The nanobody covered a mostly helical surface of a DUF2623 domain-containing protein from Enterobacterales. The site ran from the target's N-terminal tail along its first helix and onto neighboring helices, mixing nonpolar patches with charged side chains. All structures and binding effects here were computed, and none has been checked by experiment.

Target sequence: MKNHFGDGILAGLQASTPQSMSDIRHYCDDYRRGYVCGYAHQRASLRGRQQAAFEAGQLCRRYGLMRDIVAEFFTDVSNPSLVAWFYAGYNQSP

Starting nanobody: DVQLVESGGGSVQAGGSLRLSCAASGRTSGIKIMAWFRQAPGKEREFVVAISRSSGSTSYADSVKGRFTISVDNAKDTVYLQMNSLKPEDTAVYYCAAFVRDPRLGRTSEYWGLGTQVTVSS

The two are predicted to dock like this:
Amino acid sequence: MKNHFGDGILAGLQASTPQSMSDIRHYCDDYRRGYVCGYAHQRASLRGRQQAAFEAGQLCRRYGLMRDIVAEFFTDVSNPSLVAWFYAGYNQSP
Amino acid sequence: DVQLVESGGGSVQAGGSLRLSCAASGRTSGIKIMAWFRQAPGKEREFVVAISRSSGSTSYADSVKGRFTISVDNAKDTVYLQMNSLKPEDTAVYYCAAFVRDPRLGRTSEYWGLGTQVTVSS
Repeated sequence: MKNHFGDGILAGLQASTPQSMSDIRHYCDDYRRGYVCGYAHQRASLRGRQQAAFEAGQLCRRYGLMRDIVAEFFTDVSNPSLVAWFYAGYNQSP
Repeated sequence: DVQLVESGGGSVQAGGSLRLSCAASGRTSGIKIMAWFRQAPGKEREFVVAISRSSGSTSYADSVKGRFTISVDNAKDTVYLQMNSLKPEDTAVYYCAAFVRDPRLGRTSEYWGLGTQVTVSS
């Protein structure tokens, strides 16, 4: 069975700006979660891990993803503030 | 759990080549993506290349396209990074990463190696 999570990660890693809702609505939640994960890793290299986590929270809300499942990407014992930045982004986005 | 061990780092002159290896062990069946990242002193860790184990598709950072090639030996759970035409700007610690998906729990995990140093002299 094809796993769309990996496809999402690859797309997110190459994205300079996040896919619009008109594009992402055609993809399942596994793809969307992978996309947020890959995008966050790409953004971390440009803007730092905290900003990347915040943006991931905004995308998680915008894409209609369950926040607690996506928050696991940002659970890091060595940097516990990352998941807080994720939730801040999620809560700020309408 | 997944353990990742990088090897093959070293010092070379500009224009030279190196081949990095990353051996995965442990519960490797759930690995969906294997990737290389790098971190130069004073900079954030940045993406280099990734390969999807489900499709074989690859994604390369623009700065390394045409010079670096990722490959995989599925029998050994090992990925390789062939680095050609090396530049001083490629000097960094190179980290292997594995992205794992557990469909029963809906959970994802990232595992990282300790890194291997690559130094390119002009």

Numbering is sequential along each chain, not an antibody scheme. At the start, the binder's CDR1 lay against the target's Asn3, Gly6, Ile9 and Leu10, and CDR2 reached Gln14. CDR3 spanned the target's Phe5, Ile9, Asp30, Cys37, His41, Glu72 and Phe73, while framework residues also covered Leu13, His41 and Ser45. The starting design served as the first lead.

## Step 1: Arg107 and Thr108

The binder received glutamine in place of Arg107 and aspartate in place of Thr108. Arg107 had formed a salt bridge with the target's Glu72, and Thr108 had rested against its Phe5 and Phe73. Predicted binding went down, and the lead stayed.

No reliable pose emerged. Removing a positive charge and adding a negative one near Glu72 was plausibly unfavorable, though neither edit was isolated.

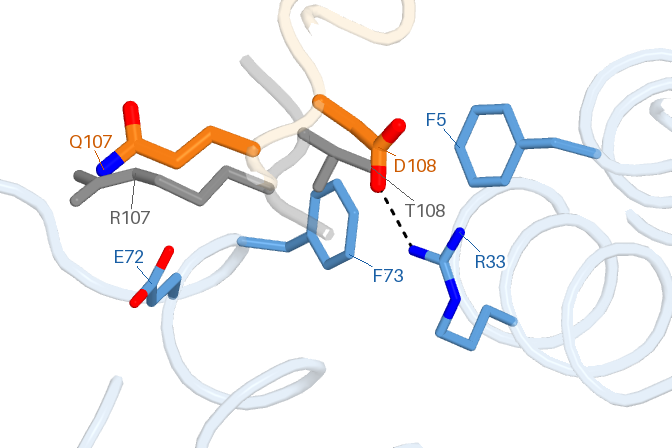
Gln107 and Asp108 near the target's Phe5, Arg33, Glu72 and Phe73, with old side chains gray, new ones orange and target residues blue. These views use one predicted model apiece and draw its polar contacts as dashes; the text counts only contacts that most of the models share.

## Step 2: Ser57 and Thr108

Next came proline in place of Ser57, which had grazed the target's Leu10, and isoleucine in place of Thr108, beside its Phe5 and Phe73. The pair was a predicted loss for binding and was dropped.

The variant could not be placed with confidence. Proline may have strained CDR2, or isoleucine may have fitted poorly where the smaller, more polar threonine sat.

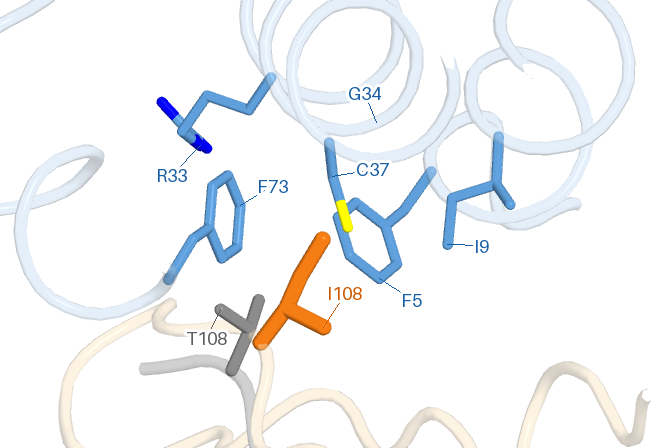
Ile108, laid onto the earlier pose, near the target's Phe5, Ile9, Arg33, Cys37 and Phe73.

## Step 3: Phe99

This step put tyrosine in place of Phe99, whose ring lay against the target's Ile9, Cys37 and His41. The result was modeled as a looser binder than the current lead and was discarded.

Its pose was uncertain. Tyrosine adds only a hydroxyl, so this largely nonpolar spot probably lacked room or a partner for one.

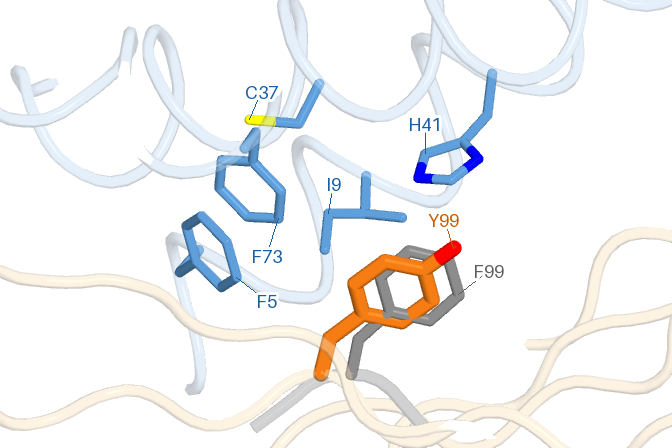
Tyrosine in place of Phe99, with the target's Phe5, Ile9, Cys37, His41 and Phe73.

## Step 4: Ser55 and Ser57

CDR2 took asparagine in place of both Ser55 and Ser57. The first had no consistent target contact, and the second only brushed the target's Leu10. Predicted binding rose, and this became the current lead.

Asn55 hydrogen-bonded to the target's Asp7, while Asn57 lightly touched Asp7 and Leu10. The binder's Ser54 also gained a hydrogen bond to the target's Asn3. The longer amides probably reached a carboxylate that the serines could not, although credit belongs to the pair.

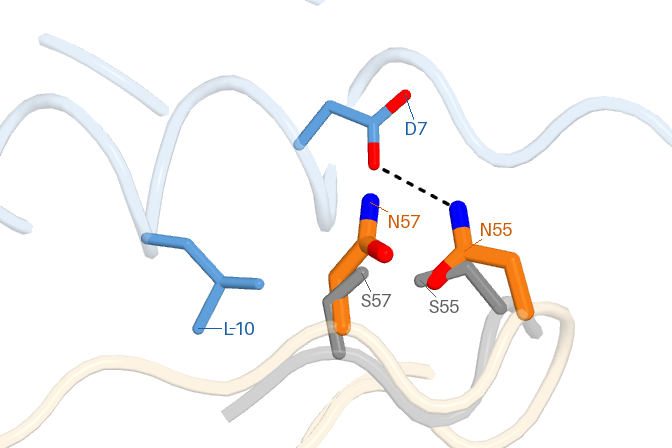
Asparagines in place of Ser55 and Ser57, with the target's Asp7 and Leu10.

## Step 5: Phe99

Tyrosine in place of Phe99 was tried on the new lead, again replacing the ring that met the target's Ile9, Cys37 and His41. It was a large predicted loss and was not kept.

Once more there was no dependable pose, suggesting that the hydroxyl was unwelcome with either version of CDR2.

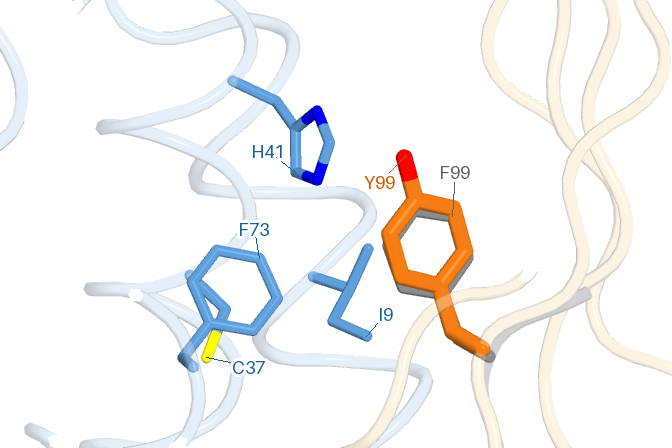
Tyr99 with the target's Ile9, Cys37, His41 and Phe73.

## Step 6: Lys32

The edit was glutamine in place of Lys32, which touched the target's Asn3 and Phe5 and hydrogen-bonded to Asn3 through the backbone. The variant was expected to bind about as tightly as the current lead, which stayed.

Gln32 lost the Phe5 contact but kept its interactions with Asn3. A backbone bond needs no particular side chain, which probably explains the tolerance.

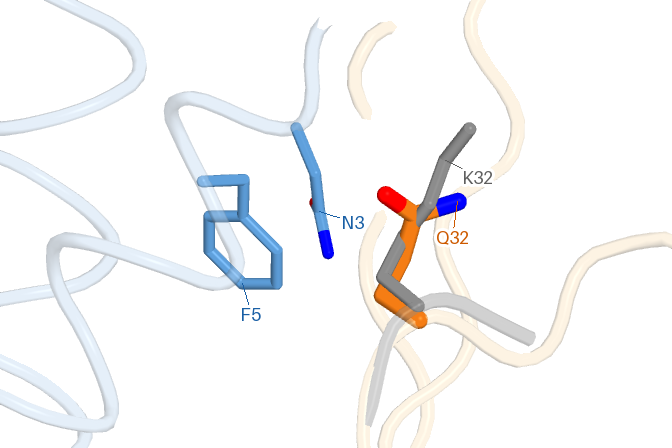
Glutamine in place of Lys32, with the target's Asn3 and Phe5.

## Step 7: Asn55

Here the binder got lysine in place of Asn55, a hydrogen-bond partner of the target's Asp7. Computed binding fell sharply, so asparagine remained.

No trustworthy pose was found. Lysine might seem a natural match for aspartate, but it may have been too long for this geometry, or been repelled by the target's nearby Lys2.

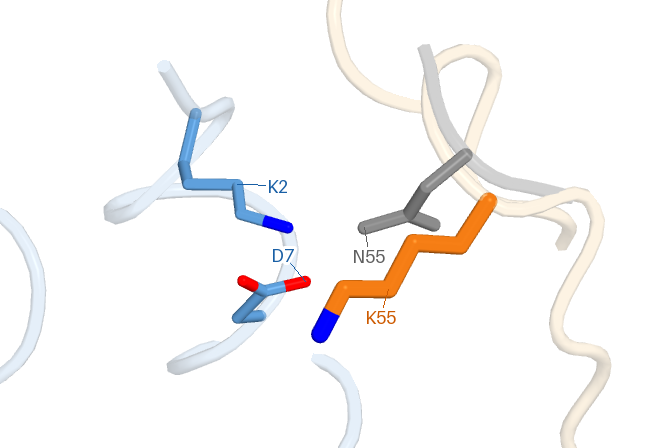
Lysine in place of Asn55, with the target's Lys2 and Asp7.

## Step 8: Ile33

CDR1 received valine in place of Ile33, which sat against the target's Gly6, Ile9 and Leu10. This was a predicted gain for binding and was carried forward.

Val33 touched the same residues, so the contacts did not explain the gain. Possibly the shorter side chain fitted more comfortably against the helix.

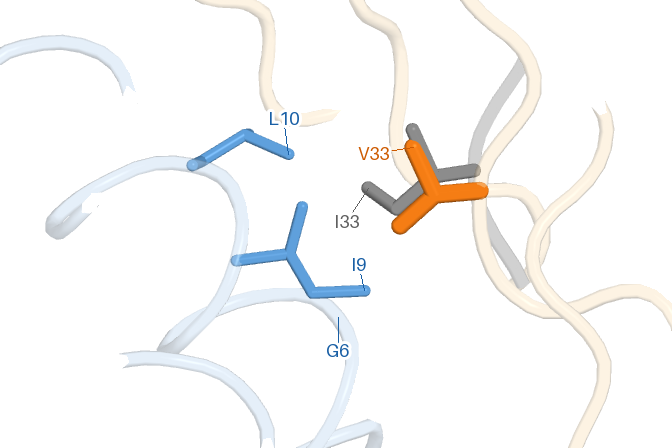
Valine in place of Ile33, with the target's Gly6, Ile9 and Leu10.

## Step 9: Ala50 and Thr108

This step combined valine in place of Ala50 with glutamate in place of Thr108. Ala50 had skimmed the target's Leu10 and Leu13. Thr108 had contacted its Phe5 and Phe73, with a backbone hydrogen bond to Glu72. The model gave a much looser binder than the current lead, and both edits were dropped.

The binding position was unresolved. Glutamate may have been repelled by Glu72, or valine may have crowded the leucines. Every replacement of Thr108 had come with another edit, so its share stayed uncertain.

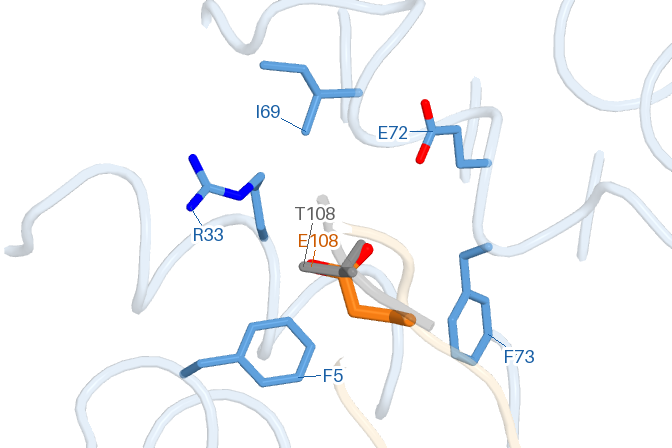
Glu108 with the target's Phe5, Arg33, Ile69, Glu72 and Phe73.

## Step 10: Val33 and Ser59

The edits were isoleucine in place of Val33 and tyrosine in place of Ser59. Val33 had met the target's Gly6, Ile9 and Leu10, while Ser59 had touched Leu10 and hydrogen-bonded to Gln14. Predicted binding dropped steeply, and the lead was unchanged.

No convincing pose resulted. Restoring isoleucine presumably gave back the gain of step 8, and the bulky tyrosine may also have disrupted the Gln14 bond.

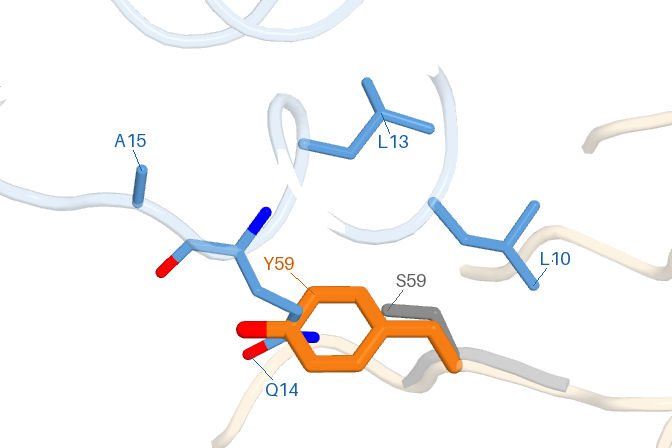
Tyr59, laid onto the earlier pose, with the target's Leu10, Leu13, Gln14 and Ala15.

## Step 11: Ser52 and Ser59

CDR2 took phenylalanine in place of Ser52 and aspartate in place of Ser59. These serines had hydrogen-bonded to the target's Asn3 and Gln14, respectively. Together the edits were a heavy predicted loss and were set aside.

The variant had no reliable placement. A ring at position 52 may have collided with the helix, and a charge at 59 may have sat badly beside the target's Leu10.

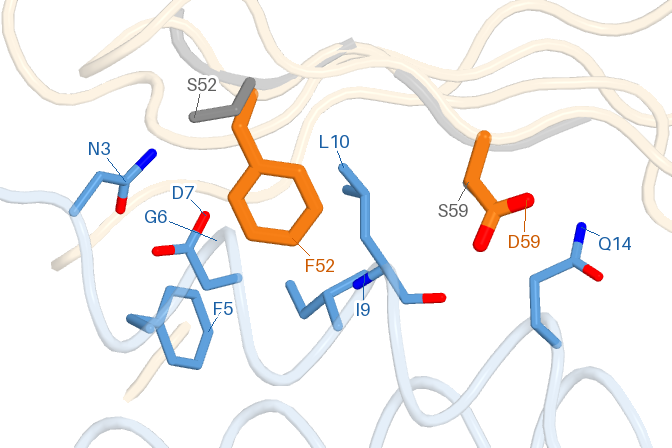
Phe52 and Asp59, laid onto the earlier pose, near the target's Asn3, Gly6, Asp7, Leu10 and Gln14.

## Step 12: Arg101 and Arg107

CDR3 received tyrosine in place of Arg101 and alanine in place of Arg107. Arg101 had lain against the target's Phe5 and formed a salt bridge with Asp30, close to the like-charged Arg33. Arg107 had paired with the target's Glu72. The variant was predicted to bind far more loosely than the current lead and was discarded.

Tyr101 still touched Phe5 and Asp30, and hydrogen-bonded to Asp30 and Arg33. Ala107 made no lasting contact. The new bonds apparently could not make up for the lost salt bridges, though which mattered more is unknown.

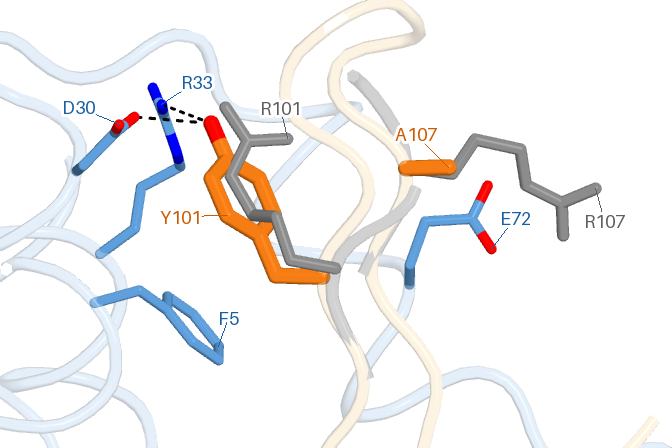
Tyr101 and Ala107 with the target's Phe5, Asp30, Arg33 and Glu72.

## Step 13: Phe99

This time it was leucine in place of Phe99, against the target's Ile9, Cys37 and His41. Computed binding went far down, and phenylalanine stayed.

The pose was unreliable. Leucine is also nonpolar, so the site probably needed the ring's size or flat shape as well.

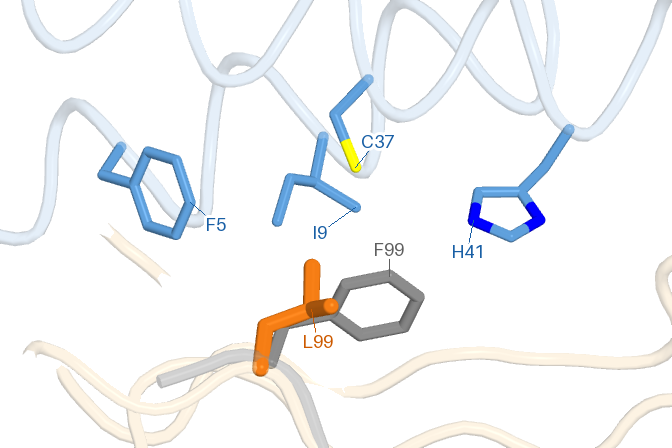
Leu99, laid onto the earlier pose, with the target's Phe5, Ile9, Cys37 and His41.

## Step 14: Phe99

Valine in place of Phe99 followed, at the same patch of the target's Ile9, Cys37 and His41. It was a large predicted loss and was not retained.

No settled pose appeared, and valine likely left a gap. Together with tyrosine and leucine, this pointed to a site that suited an unsubstituted aromatic ring.

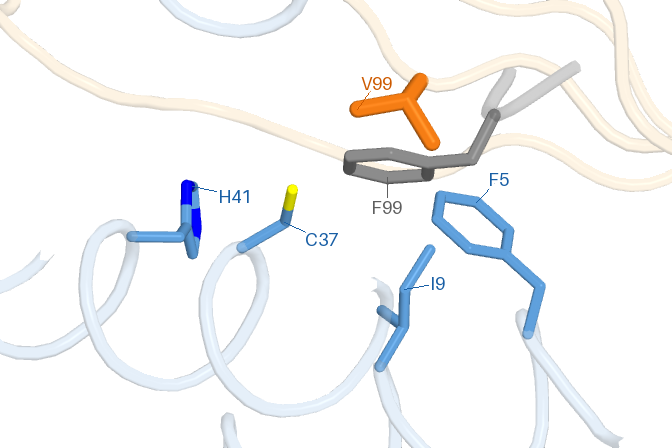
Valine in place of Phe99, with the target's Phe5, Ile9, Cys37 and His41.

## Step 15: Ser52

The edit was alanine in place of Ser52, which had hydrogen-bonded to the target's Asn3. The result was modeled as a tighter binder than the current lead and replaced it.

Ala52 nestled against the target's Gly6 and Leu10. Elsewhere, the binder's Arg101 stopped packing against Asp30 but kept the salt bridge. Glycine leaves a shallow hollow on a helix, which a methyl group probably suited better than a hydroxyl or a large ring.

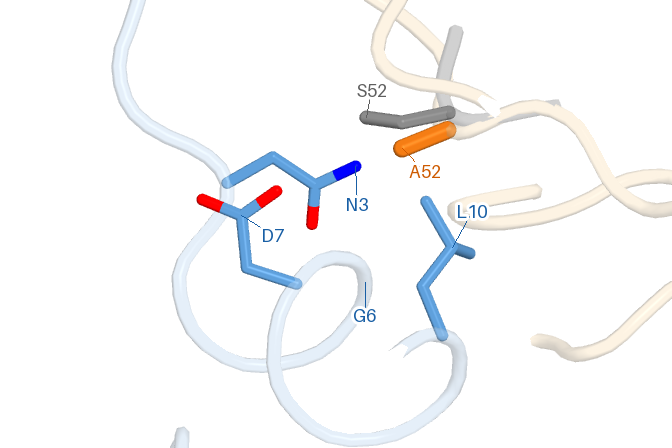
Alanine in place of Ser52, with the target's Asn3, Gly6, Asp7 and Leu10.

## Step 16: Ala52 and Asn57

The binder received serine in place of Ala52 and isoleucine in place of Asn57. Ala52 had rested on the target's Gly6 and Leu10, and Asn57 by now hydrogen-bonded to Asp7. Predicted binding fell a long way, and the current lead stood.

Ser52 only grazed Asp7 and Leu10, Ile57 lay against Leu10 without the Asp7 bond, and the binder's Ser54 lost contact with the target's Met1. The new nonpolar contact evidently did not offset these losses.

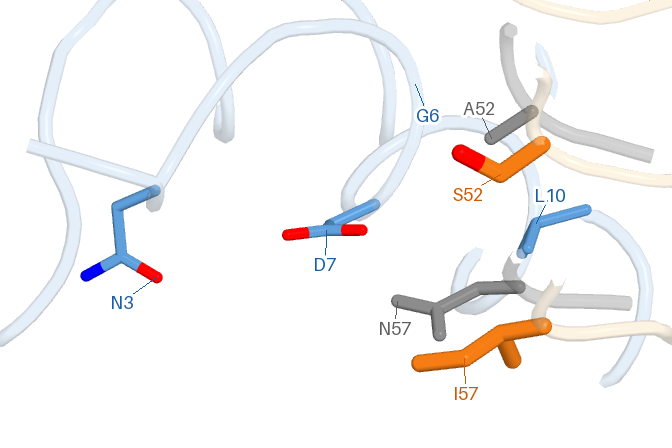
Ser52 and Ile57 with the target's Asn3, Gly6, Asp7 and Leu10.

## What the predictions favor

The best design came from step 15 and carried Val33, Ala52, Asn55 and Asn57. It was predicted to bind far better than the start, with moderate confidence in the interface.

Final nanobody: DVQLVESGGGSVQAGGSLRLSCAASGRTSGIKVMAWFRQAPGKEREFVVAIARSNGNTSYADSVKGRFTISVDNAKDTVYLQMNSLKPEDTAVYYCAAFVRDPRLGRTSEYWGLGTQVTVSS

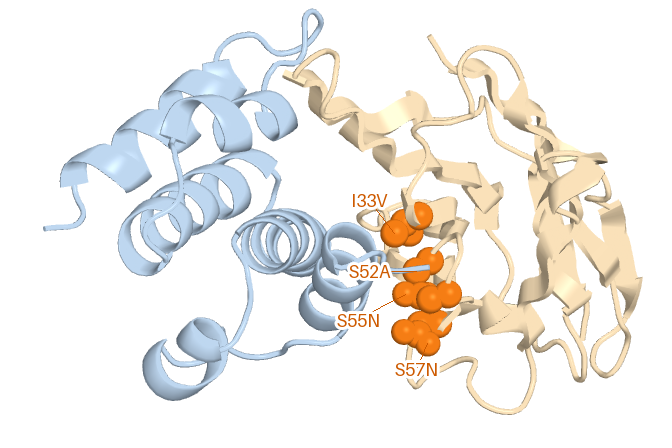
The final complex, with the target pale blue, the binder pale orange and side chains that differ from the start as orange spheres.

Along the target's first helix, the predictions favored small nonpolar side chains, binder Val33 and Ala52, over Gly6, Ile9 and Leu10. They favored asparagines at 55 and 57 toward Asp7, and keeping Ser59 toward Gln14. Binder position 32 accepted either lysine or glutamine.

In CDR3, the clearest preference was Phe99 against the target's Ile9, Cys37 and His41. Evidence from paired edits also supported keeping Arg101 toward Asp30 and Thr108 beside Phe5, Phe73 and Glu72. The case for Arg107 was weaker, since its salt bridge was absent from the final model. The binder's Phe37, Glu110 and Trp112 met the target's His41, but were never varied.

The predictions argued against tyrosine, leucine or valine at 99 and lysine at 55. More tentatively, they disfavored bulk at 52 or 59, acidic side chains at 59 or 108, and removing both CDR3 salt bridges together.